# Fitting a minibinder to a surface of mixed chemistry

How does a small helical protein grip a surface where oily, polar and charged groups lie side by side? Burying nonpolar side chains is generally favorable, but a polar group stripped of water needs a new partner. The site considered here, built from helices, strands and loops, poses both problems. It belongs to a bacterial protein annotated as "RNA signal recognition particle 4.5S RNA".

Target sequence: MTYIDGYLAPVPAHKREAYIALGKKTGAVLMEYGALRIVESWIDDESGDDSQFHAEDARGDLENRTDGMVTTFAQAMRTQGDEGVVFSWVEWPDKETRDRGLAAAMADPRMQVNDEEGAFDGKRLIASGFTPILEF

Starting minibinder, 91 residues: SELEEVLLSADPGDSEEIRRALRAALDFARSQGFDDDSTRRLLRYVRNASRLDEDLGRKLAEAFRRAAASGSSRSNPVFWFILASMIASAN

Structure prediction before any mutation:
Amino acid sequence: MTYIDGYLAPVPAHKREAYIALGKKTGAVLMEYGALRIVESWIDDESGDDSQFHAEDARGDLENRTDGMVTTFAQAMRTQGDEGVVFSWVEWPDKETRDRGLAAAMADPRMQVNDEEGAFDGKRLIASGFTPILEF
Amino acid sequence: SELEEVLLSADPGDSEEIRRALRAALDFARSQGFDDDSTRRLLRYVRNASRLDEDLGRKLAEAFRRAAASGSSRSNPVFWFILASMIASAN
């Protein structure tokens, strides 16, 4: 049974190429330590904007809606400005391999090579581990 | 502090090398403002990894010390993914 680490993060669009370049370097380290597959994906342009779903005259009503109405990943991440969202995951053969692999990767000097500051705010990244419960 | 002593001495079987790794992880967690639960989860992960391989524990301690000294690893998304995953995977 595979094990999955998934994450979401907001990333400024003008830093997308820097994000990809850093991810290539650091993802290779995860693969060396036992990851089976890594996918990093960028949110589609229209998924965070629901203004077309609501009439312009009704927009004030939407802003007065109850707290906690969240329909998209961009809304959940509270993106601002030119920010997109990465929806990404790492597939591992099992949790034991994943635990060893994450520790080894964190300790690997290649993970210490940082690119430009401000690719995104790391504290806004959220992550969880998952056990698949259904596959087709 | 008193909380630090409890967290670092939770398992009397720890070697000196494991305790050094735990200290480095604790200092890092405090530099990032982690709450108590996130800190406990990180320390548990580090302790388990260090028990499996003390050289890995030593290298983790170095990684955490460097991260604490630099302030933030904002430009390295995989570093933050690994950190969040360590915390989230606590039993």
């Amino acid at each position: 049974m595979t094990y999955i680490d998934g994450y979401l993060a907001p990333v400024p669009a003008h830093k997308r190429e820097a994000y990809i370049a850093l991810g290539k370097k650091t993802g290779a380290v995860l693969m060396e330590y036992g990851a089976l597959r890594i996918v990093e994906s960028w949110i589609d342009d229209e998924s965070g904007d629901d203004s077309q779903f609501h009439a312009e005259d009704a927009r004030g009503d939407l802003e007065n809606r109850t707290d906690g109405m969240v329909t998209t990943f961009a809304q959940a991440m509270r993106t601002q400005g030119d920010e997109g969202v990465v929806f990404s995951w790492v597939e591992w053969p099992d949790k034991e391999t994943r635990d060893r692999g994450l520790a080894a990767a964190m300790a690997d000097p290649r993970m210490q090579v940082n690119d430009e500051e401000g690719a995104f705010d790391g504290k806004r990244l959220i992550a969880s581990g998952f056990t698949p419960i259904l596959e087709f | 502090s008193e909380l630090e002593e409890v967290l670092l001495s939770a398992d009397p079987g720890d070697s000196e090398e494991i305790r050094r790794a735990l200290r480095a992880a604790l200092d890092f967690a405090r530099s990032q403002g982690f709450d108590d639960d996130s800190t406990r989860r990180l320390l548990r992960y580090v302790r388990n990894a260090s028990r499996l391989d003390e050289d890995l524990g030593r290298k983790l301690a170095e990684a955490f010390r460097r991260a604490a000294a630099s302030g933030s690893s904002r430009s390295n998304p995989v570093f933050w993914f690994i950190l969040a995953s360590m915390i989230a995977s606590a039993n």

All the structures and binding effects that follow are predicted by computation, and none is measured. Each candidate is made from the current lead, the best design so far, and compared with it.

## W80R

Binder Trp80, in helix 5, rests against the target's Gly122 and Lys123. What happens when a flexible, charged arginine replaces its broad ring?

Result: The modelled interaction is about as strong as before, and the starting design remains the current lead. Arg80 keeps the contact with Gly122 but not Lys123, suggesting that the ring contributes little.

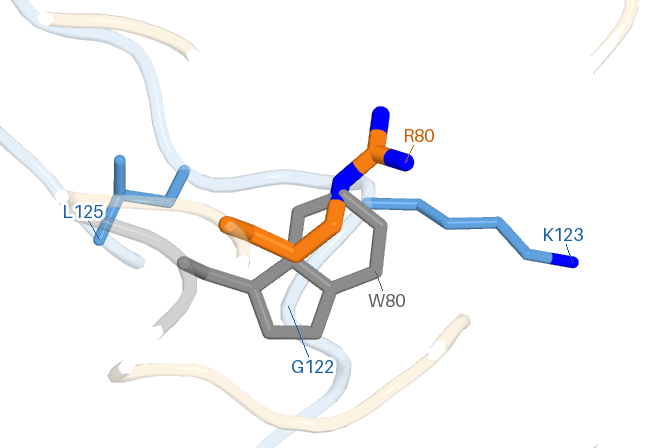
W80R beside target Gly122, Lys123 and Leu125, with the old side chain gray, the new one orange and target residues blue. In every panel, a dashed line is a polar contact in that particular model; the text follows the consensus of the predictions, so the two can differ.

## S75N

Ser75, in a binder loop, only grazes target Leu22, Asn114, Asp115 and Ala119. Does a longer polar side chain make a difference?

Result: Predicted binding hardly moves, and the substitution is dropped. Asn75 skims the target around Asp115 and Phe120 without forming a steady hydrogen bond.

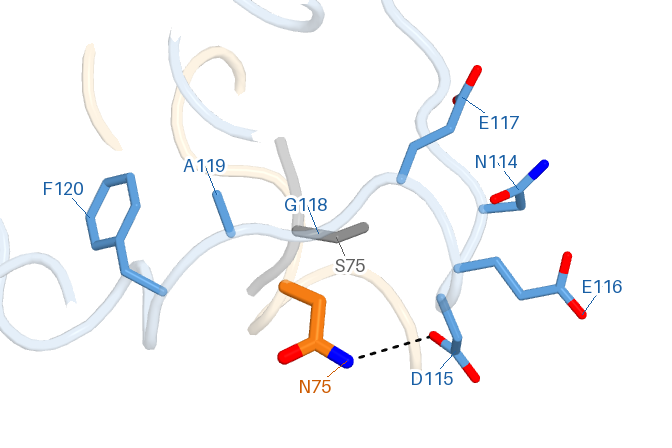
S75N alongside the target stretch from Asn114 to Phe120.

## F79Y and W80M

In binder helix 5, Phe79 lies against target Met106, and Trp80 against Gly122 and Lys123. How does a candidate with tyrosine and methionine in their places fare?

Result: The pair leaves the modelled interaction essentially unchanged and is not kept. Tyr79 retains Met106 and hydrogen-bonds to target Gln112, while Met80 holds only Gly122. The new bond may merely replace one to water, or gains and losses may cancel.

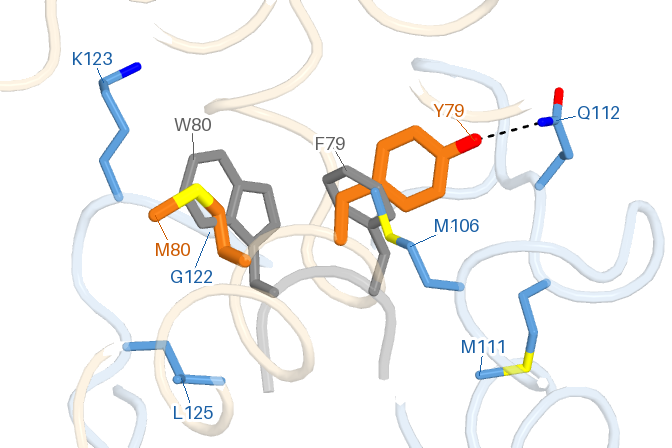
F79Y and W80M with target Met106, Gln112, Gly122 and Lys123.

## R66Q

Arg66, in binder helix 4, leans on target Gln112 and hydrogen-bonds to it. What follows from a shorter, neutral glutamine?

Result: There is no appreciable change in predicted strength, so the current lead stands. Gln66 loses the bond and scarcely reaches Gln112, which suggests that this contact is dispensable.

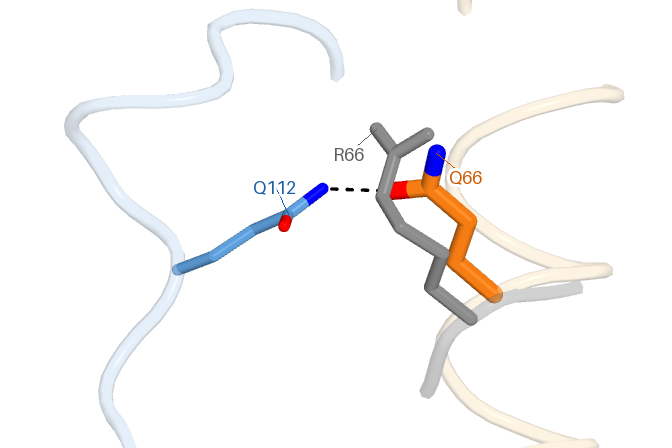
R66Q near target Gln112.

## F81R

Binder Phe81, in helix 5, sits against target Tyr7 and Leu125. What does exchanging this hydrophobic ring for arginine do?

Result: The modelled interaction gets much stronger, and this candidate becomes the current lead. Arg81 still contacts Tyr7 and Leu125, but adds a hydrogen bond to target Tyr19 and a salt bridge with Glu40. Its hydrocarbon stem probably stands in for the ring, while its charged tip satisfies polar groups that phenylalanine cannot. Elsewhere, binder Phe64 settles against target Met106, and binder Lys59 against Ala107.

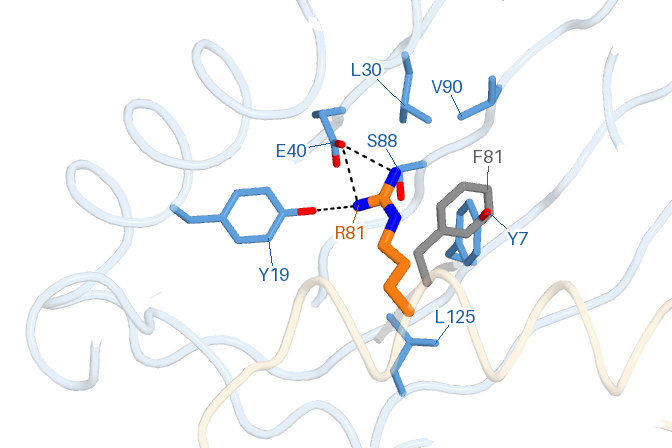
F81R among target Tyr7, Tyr19, Glu40 and Leu125.

## R81P

Binder Arg81 now links target Tyr7 and Leu125 with Tyr19 and Glu40. How does a compact, rigid proline compare?

Result: Predicted binding is far weaker, so Arg81 stays. Pro81 touches target Tyr7, Phe120 and Leu125, but the hydrogen bond and salt bridge vanish. That loss is the likely cause, and proline, lacking a backbone NH, may also strain the helix.

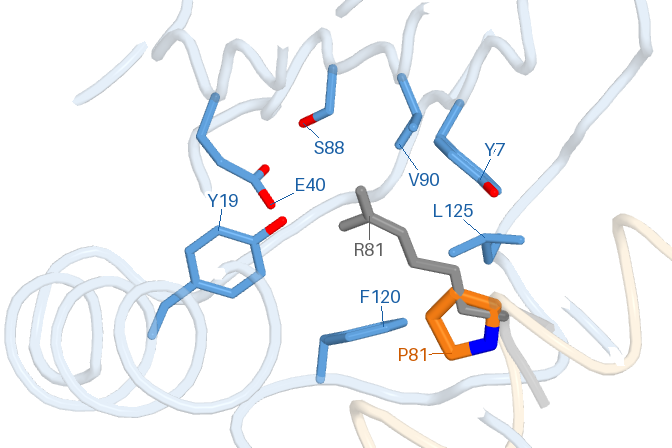
R81P with target Tyr7, Tyr19, Glu40, Phe120 and Leu125.

## I82V

Next along the binder helix, Ile82 nestles against target Leu102, Ala105 and Met106. Valine is one carbon smaller. Does that matter?

Result: The modelled interaction gets weaker, and valine is not adopted. Val82 reaches Leu102 and Met106 but no longer Ala105, so it probably leaves this nonpolar patch underfilled.

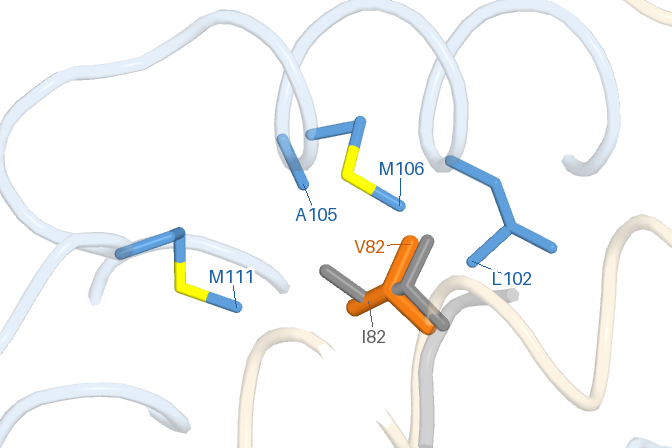
I82V facing target Leu102, Ala105, Met106 and Met111.

## V78A and I82L

Binder Val78 contacts target Leu22, Thr26 and Met111, while Ile82, a helical turn away, meets Leu102, Ala105 and Met106. What comes of trimming the first to alanine and changing the second to leucine?

Result: Together they strengthen the modelled interaction, and both join Arg81 in the current lead. Ala78 keeps only Thr26, whereas Leu82 retains isoleucine's partners and adds Met111. Leucine branches farther from the backbone and may fit better, and both new residues favor helices. This candidate alone cannot separate their contributions.

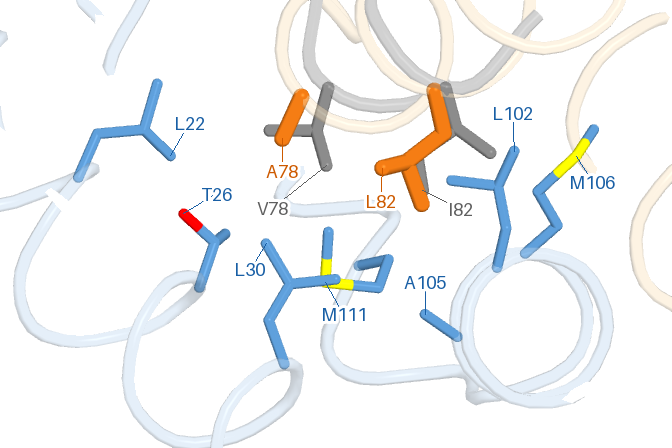
V78A and I82L with target Leu22, Thr26, Leu102, Ala105, Met106 and Met111.

## S73A and R74A

In the binder loop, Ser73 hydrogen-bonds to target Asp121, shares a backbone hydrogen bond with Gly122, and lies against Gly122 and Lys123. Binder Arg74 brushes the same target segment. What if both become alanine?

Result: Predicted strength stays about level, and the current lead is retained. Neither alanine makes a lasting target contact, while binder Leu52 gains contacts with target Glu96 and Arg100. Either the loop contributes little or those gains compensate.

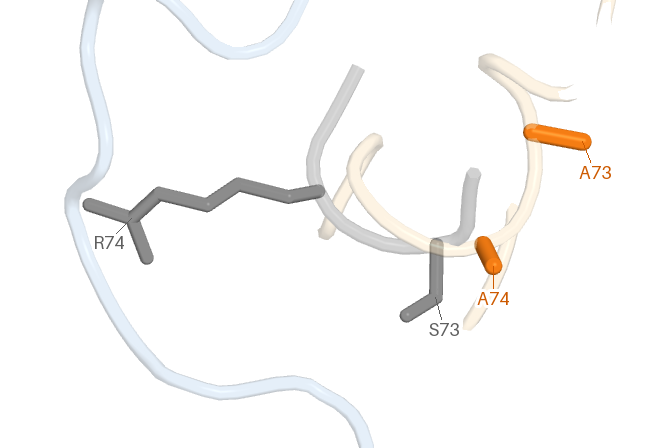
S73A and R74A, with the old binder laid onto the new pose and no target residue close enough to draw.

## N48R

Asn48, in binder helix 3, has no steady contact with the target. What does a long, positively charged arginine do here?

Result: A stronger modelled interaction makes this candidate the current lead. Arg48 forms a salt bridge with target Asp99, although it also approaches the positive Lys95 and Arg98. The attraction apparently outweighs the repulsion, perhaps helped by binder Leu52 and Leu56 settling against target Arg100.

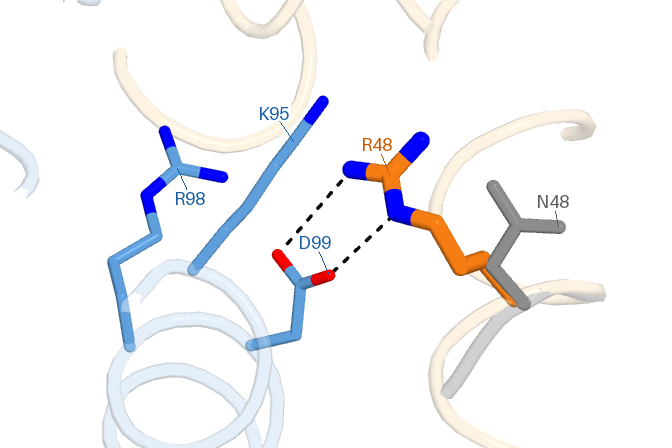
N48R near target Lys95, Arg98 and Asp99, with the old binder laid onto the new pose.

## P77G

Pro77, at the start of binder helix 5, touches target Leu22 and Phe120. How does the interface respond to glycine, which has no side chain?

Result: The modelled interaction is much the same, and Pro77 stays. Gly77 makes only glancing contacts, but neighboring Asn76 gains a hydrogen bond to the backbone of target Val113, possibly offsetting the lost packing.

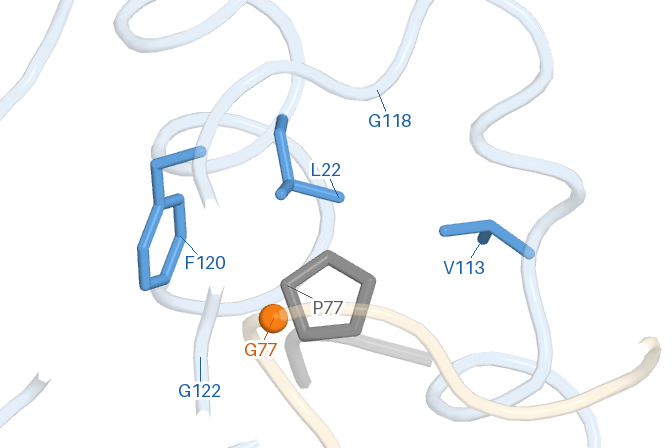
P77G with target Leu22, Val113, Phe120 and Gly122.

## S15T

Binder Ser15 occupies a loop and has no regular partner on the target. Does threonine's extra methyl group alter anything?

Result: Predicted binding holds steady, and the substitution is left behind. Thr15 also makes no stable target contact, which probably explains the indifference.

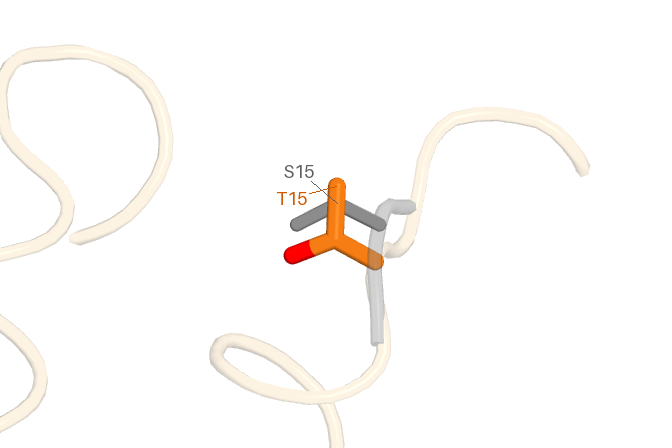
S15T, with no target residue near enough to draw.

## P77W

Binder Pro77 still rests on target Leu22 and Phe120. What happens with tryptophan, the largest side chain, in its place?

Result: This substitution weakens the modelled interaction and is discarded. Trp77 keeps both partners and adds target Ala9, Tyr19, Gly122 and Leu125, so the contacts alone do not explain the decline. Its bulk might crowd the region where binder Arg81 also meets Tyr19 and Leu125.

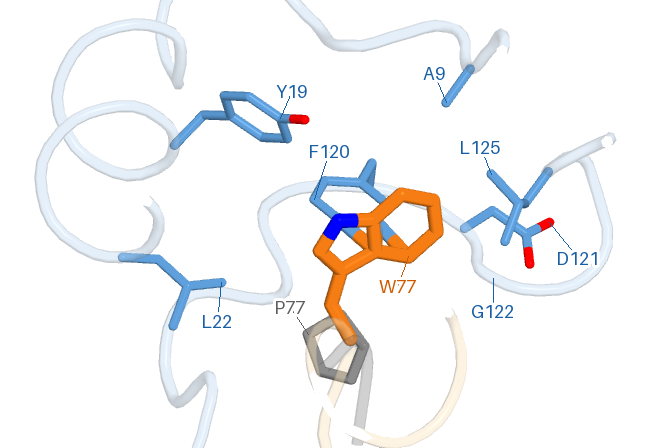
P77W among target Ala9, Tyr19, Leu22, Phe120, Gly122 and Leu125.

## R81N

Binder Arg81 runs past target Tyr7 and Leu125 to bond with Tyr19 and Glu40. How does another polar residue, asparagine, perform?

Result: The modelled interaction becomes far weaker, and the current lead keeps arginine. Asn81 loses both polar links and only brushes Tyr7 and Leu125. Polarity alone seems insufficient without length and positive charge.

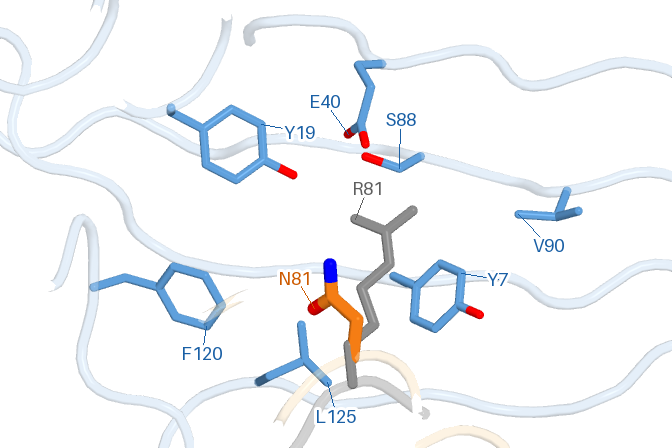
R81N with target Tyr7, Tyr19, Glu40 and Leu125.

## F64L

Phe64, in binder helix 4, presses on target Met106. Does it matter whether this side chain is aromatic or aliphatic?

Result: Leucine gives about the same predicted strength and is not carried forward. Leu64 also contacts Met106, so either nonpolar shape appears adequate. A new salt bridge between binder Asp53 and target Arg100 brings no evident net gain.

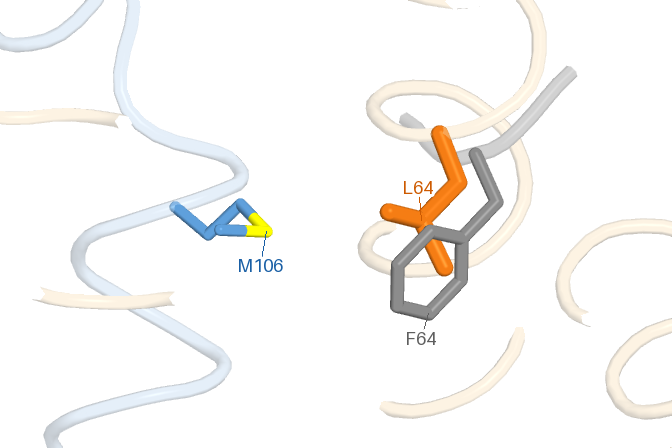
F64L beside target Met106.

## W80R beside Arg81

In the current lead, binder Trp80 contacts only target Gly122, and its neighbor is now Arg81. What does arginine at position 80 do in this setting?

Result: Once again the modelled interaction is neither clearly stronger nor weaker, and Trp80 remains. Arg80 preserves the Gly122 contact, which apparently accepts quite different side chains.

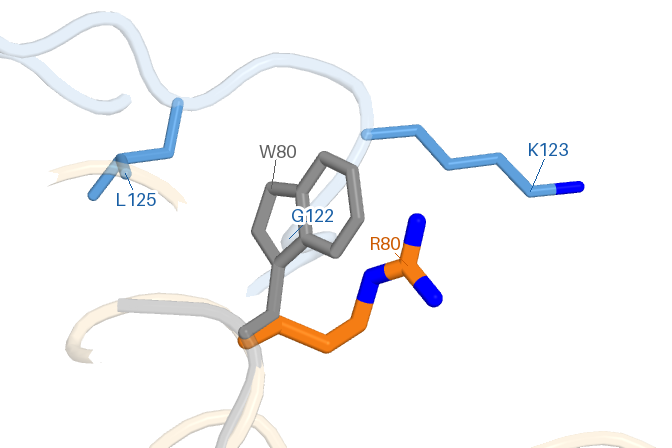
W80R with target Gly122, Lys123 and Leu125.

## K59A

Lys59, in binder helix 4, lies against target Ala107. What is the effect of cutting it back to alanine?

Result: Little changes in predicted binding, so the current lead stands. Ala59 hardly reaches Ala107, implying that this contact carries little weight.

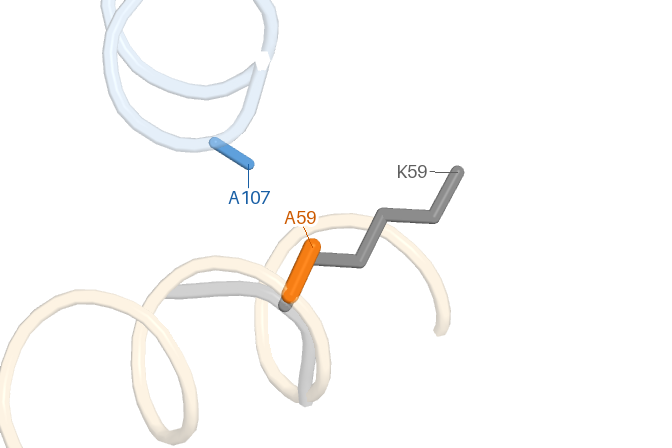
K59A near target Ala107.

## W80R and R81F

Binder Trp80 touches target Gly122, while Arg81 engages Tyr7, Leu125, Tyr19 and Glu40. What if arginine moves to position 80 and phenylalanine returns to 81?

Result: The modelled interaction weakens sharply, and the pair is rejected. Phe81 contacts target Asp5, Tyr7 and Val90 without bonding to Tyr19 or Glu40. Arg80 rests on Gly122, near the like charge of target Lys123. Since W80R alone makes little difference, losing Arg81 is the likely cause: the charge seems useful only where it reaches its partner.

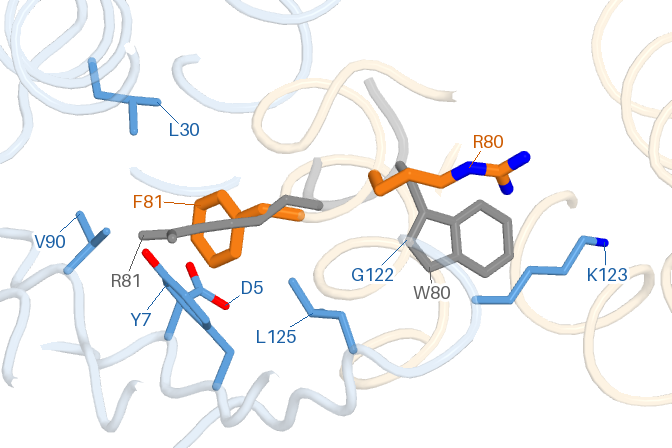
W80R and R81F with target Asp5, Tyr7, Val90, Gly122 and Lys123.

## A78V

Binder Ala78 now lightly touches target Thr26 and Met111. What does restoring valine do while Leu82 stays in place?

Result: Predicted strength is roughly unchanged, and Ala78 is kept. Val78 contacts target Leu22, Thr26, Met111 and Val113 without a clear benefit. Because either residue serves here, the earlier gain from V78A with I82L probably comes mainly from Leu82.

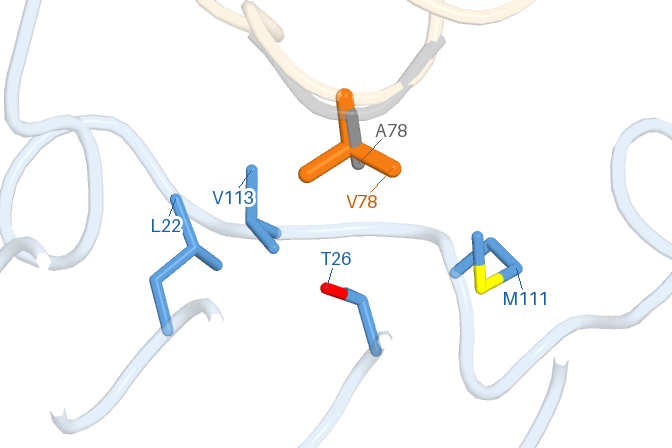
A78V among target Leu22, Thr26, Met111 and Val113.

## The resulting design

The best design is the candidate that introduces N48R, carrying F81R, V78A and I82L with it. Its modelled interaction is far stronger than that of the starting design, and its interface is predicted with confidence.

Final sequence: SELEEVLLSADPGDSEEIRRALRAALDFARSQGFDDDSTRRLLRYVRRASRLDEDLGRKLAEAFRRAAASGSSRSNPAFWRLLASMIASAN

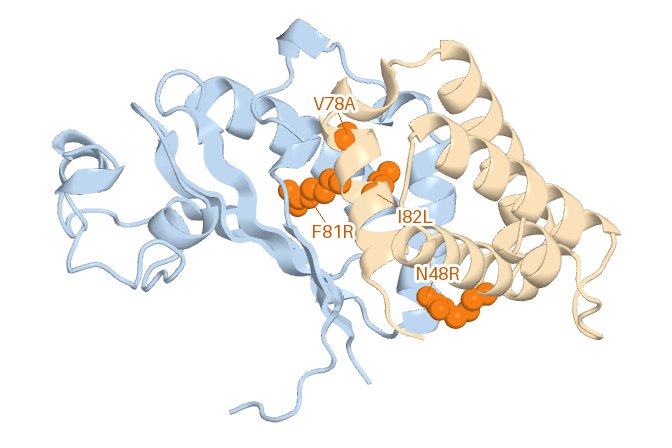
The final complex, with the target pale blue, the binder pale orange and the side chains that differ from the start as orange spheres.

## What does this target want from a binder?

Above all, the predictions favor arginine at binder position 81, long enough to lie along target Tyr7 and Leu125 while bonding to Tyr19 and Glu40. At position 82 they favor a nonpolar side chain that fills the patch around target Ala105, Met106 and Met111, with leucine apparently the best of those tried. Arginine at position 48 adds a salt bridge to target Asp99.

Around these anchors, binder Leu60, Phe64, Phe79 and Met86 cover target Met106, and binder Ser85 and Ser89 hydrogen-bond to target Arg98, although most of these supporting positions are untested. Binder positions 15, 59, 64, 66, 73 to 75 and 78 to 80 tolerate the substitutions tried.

The predictions disfavor phenylalanine, proline or asparagine at binder position 81, the smaller valine at 82, and bulky tryptophan at 77. Extra contacts alone do not reliably strengthen predicted binding. The gains appear where a side chain's length, shape and charge match the target groups within its reach.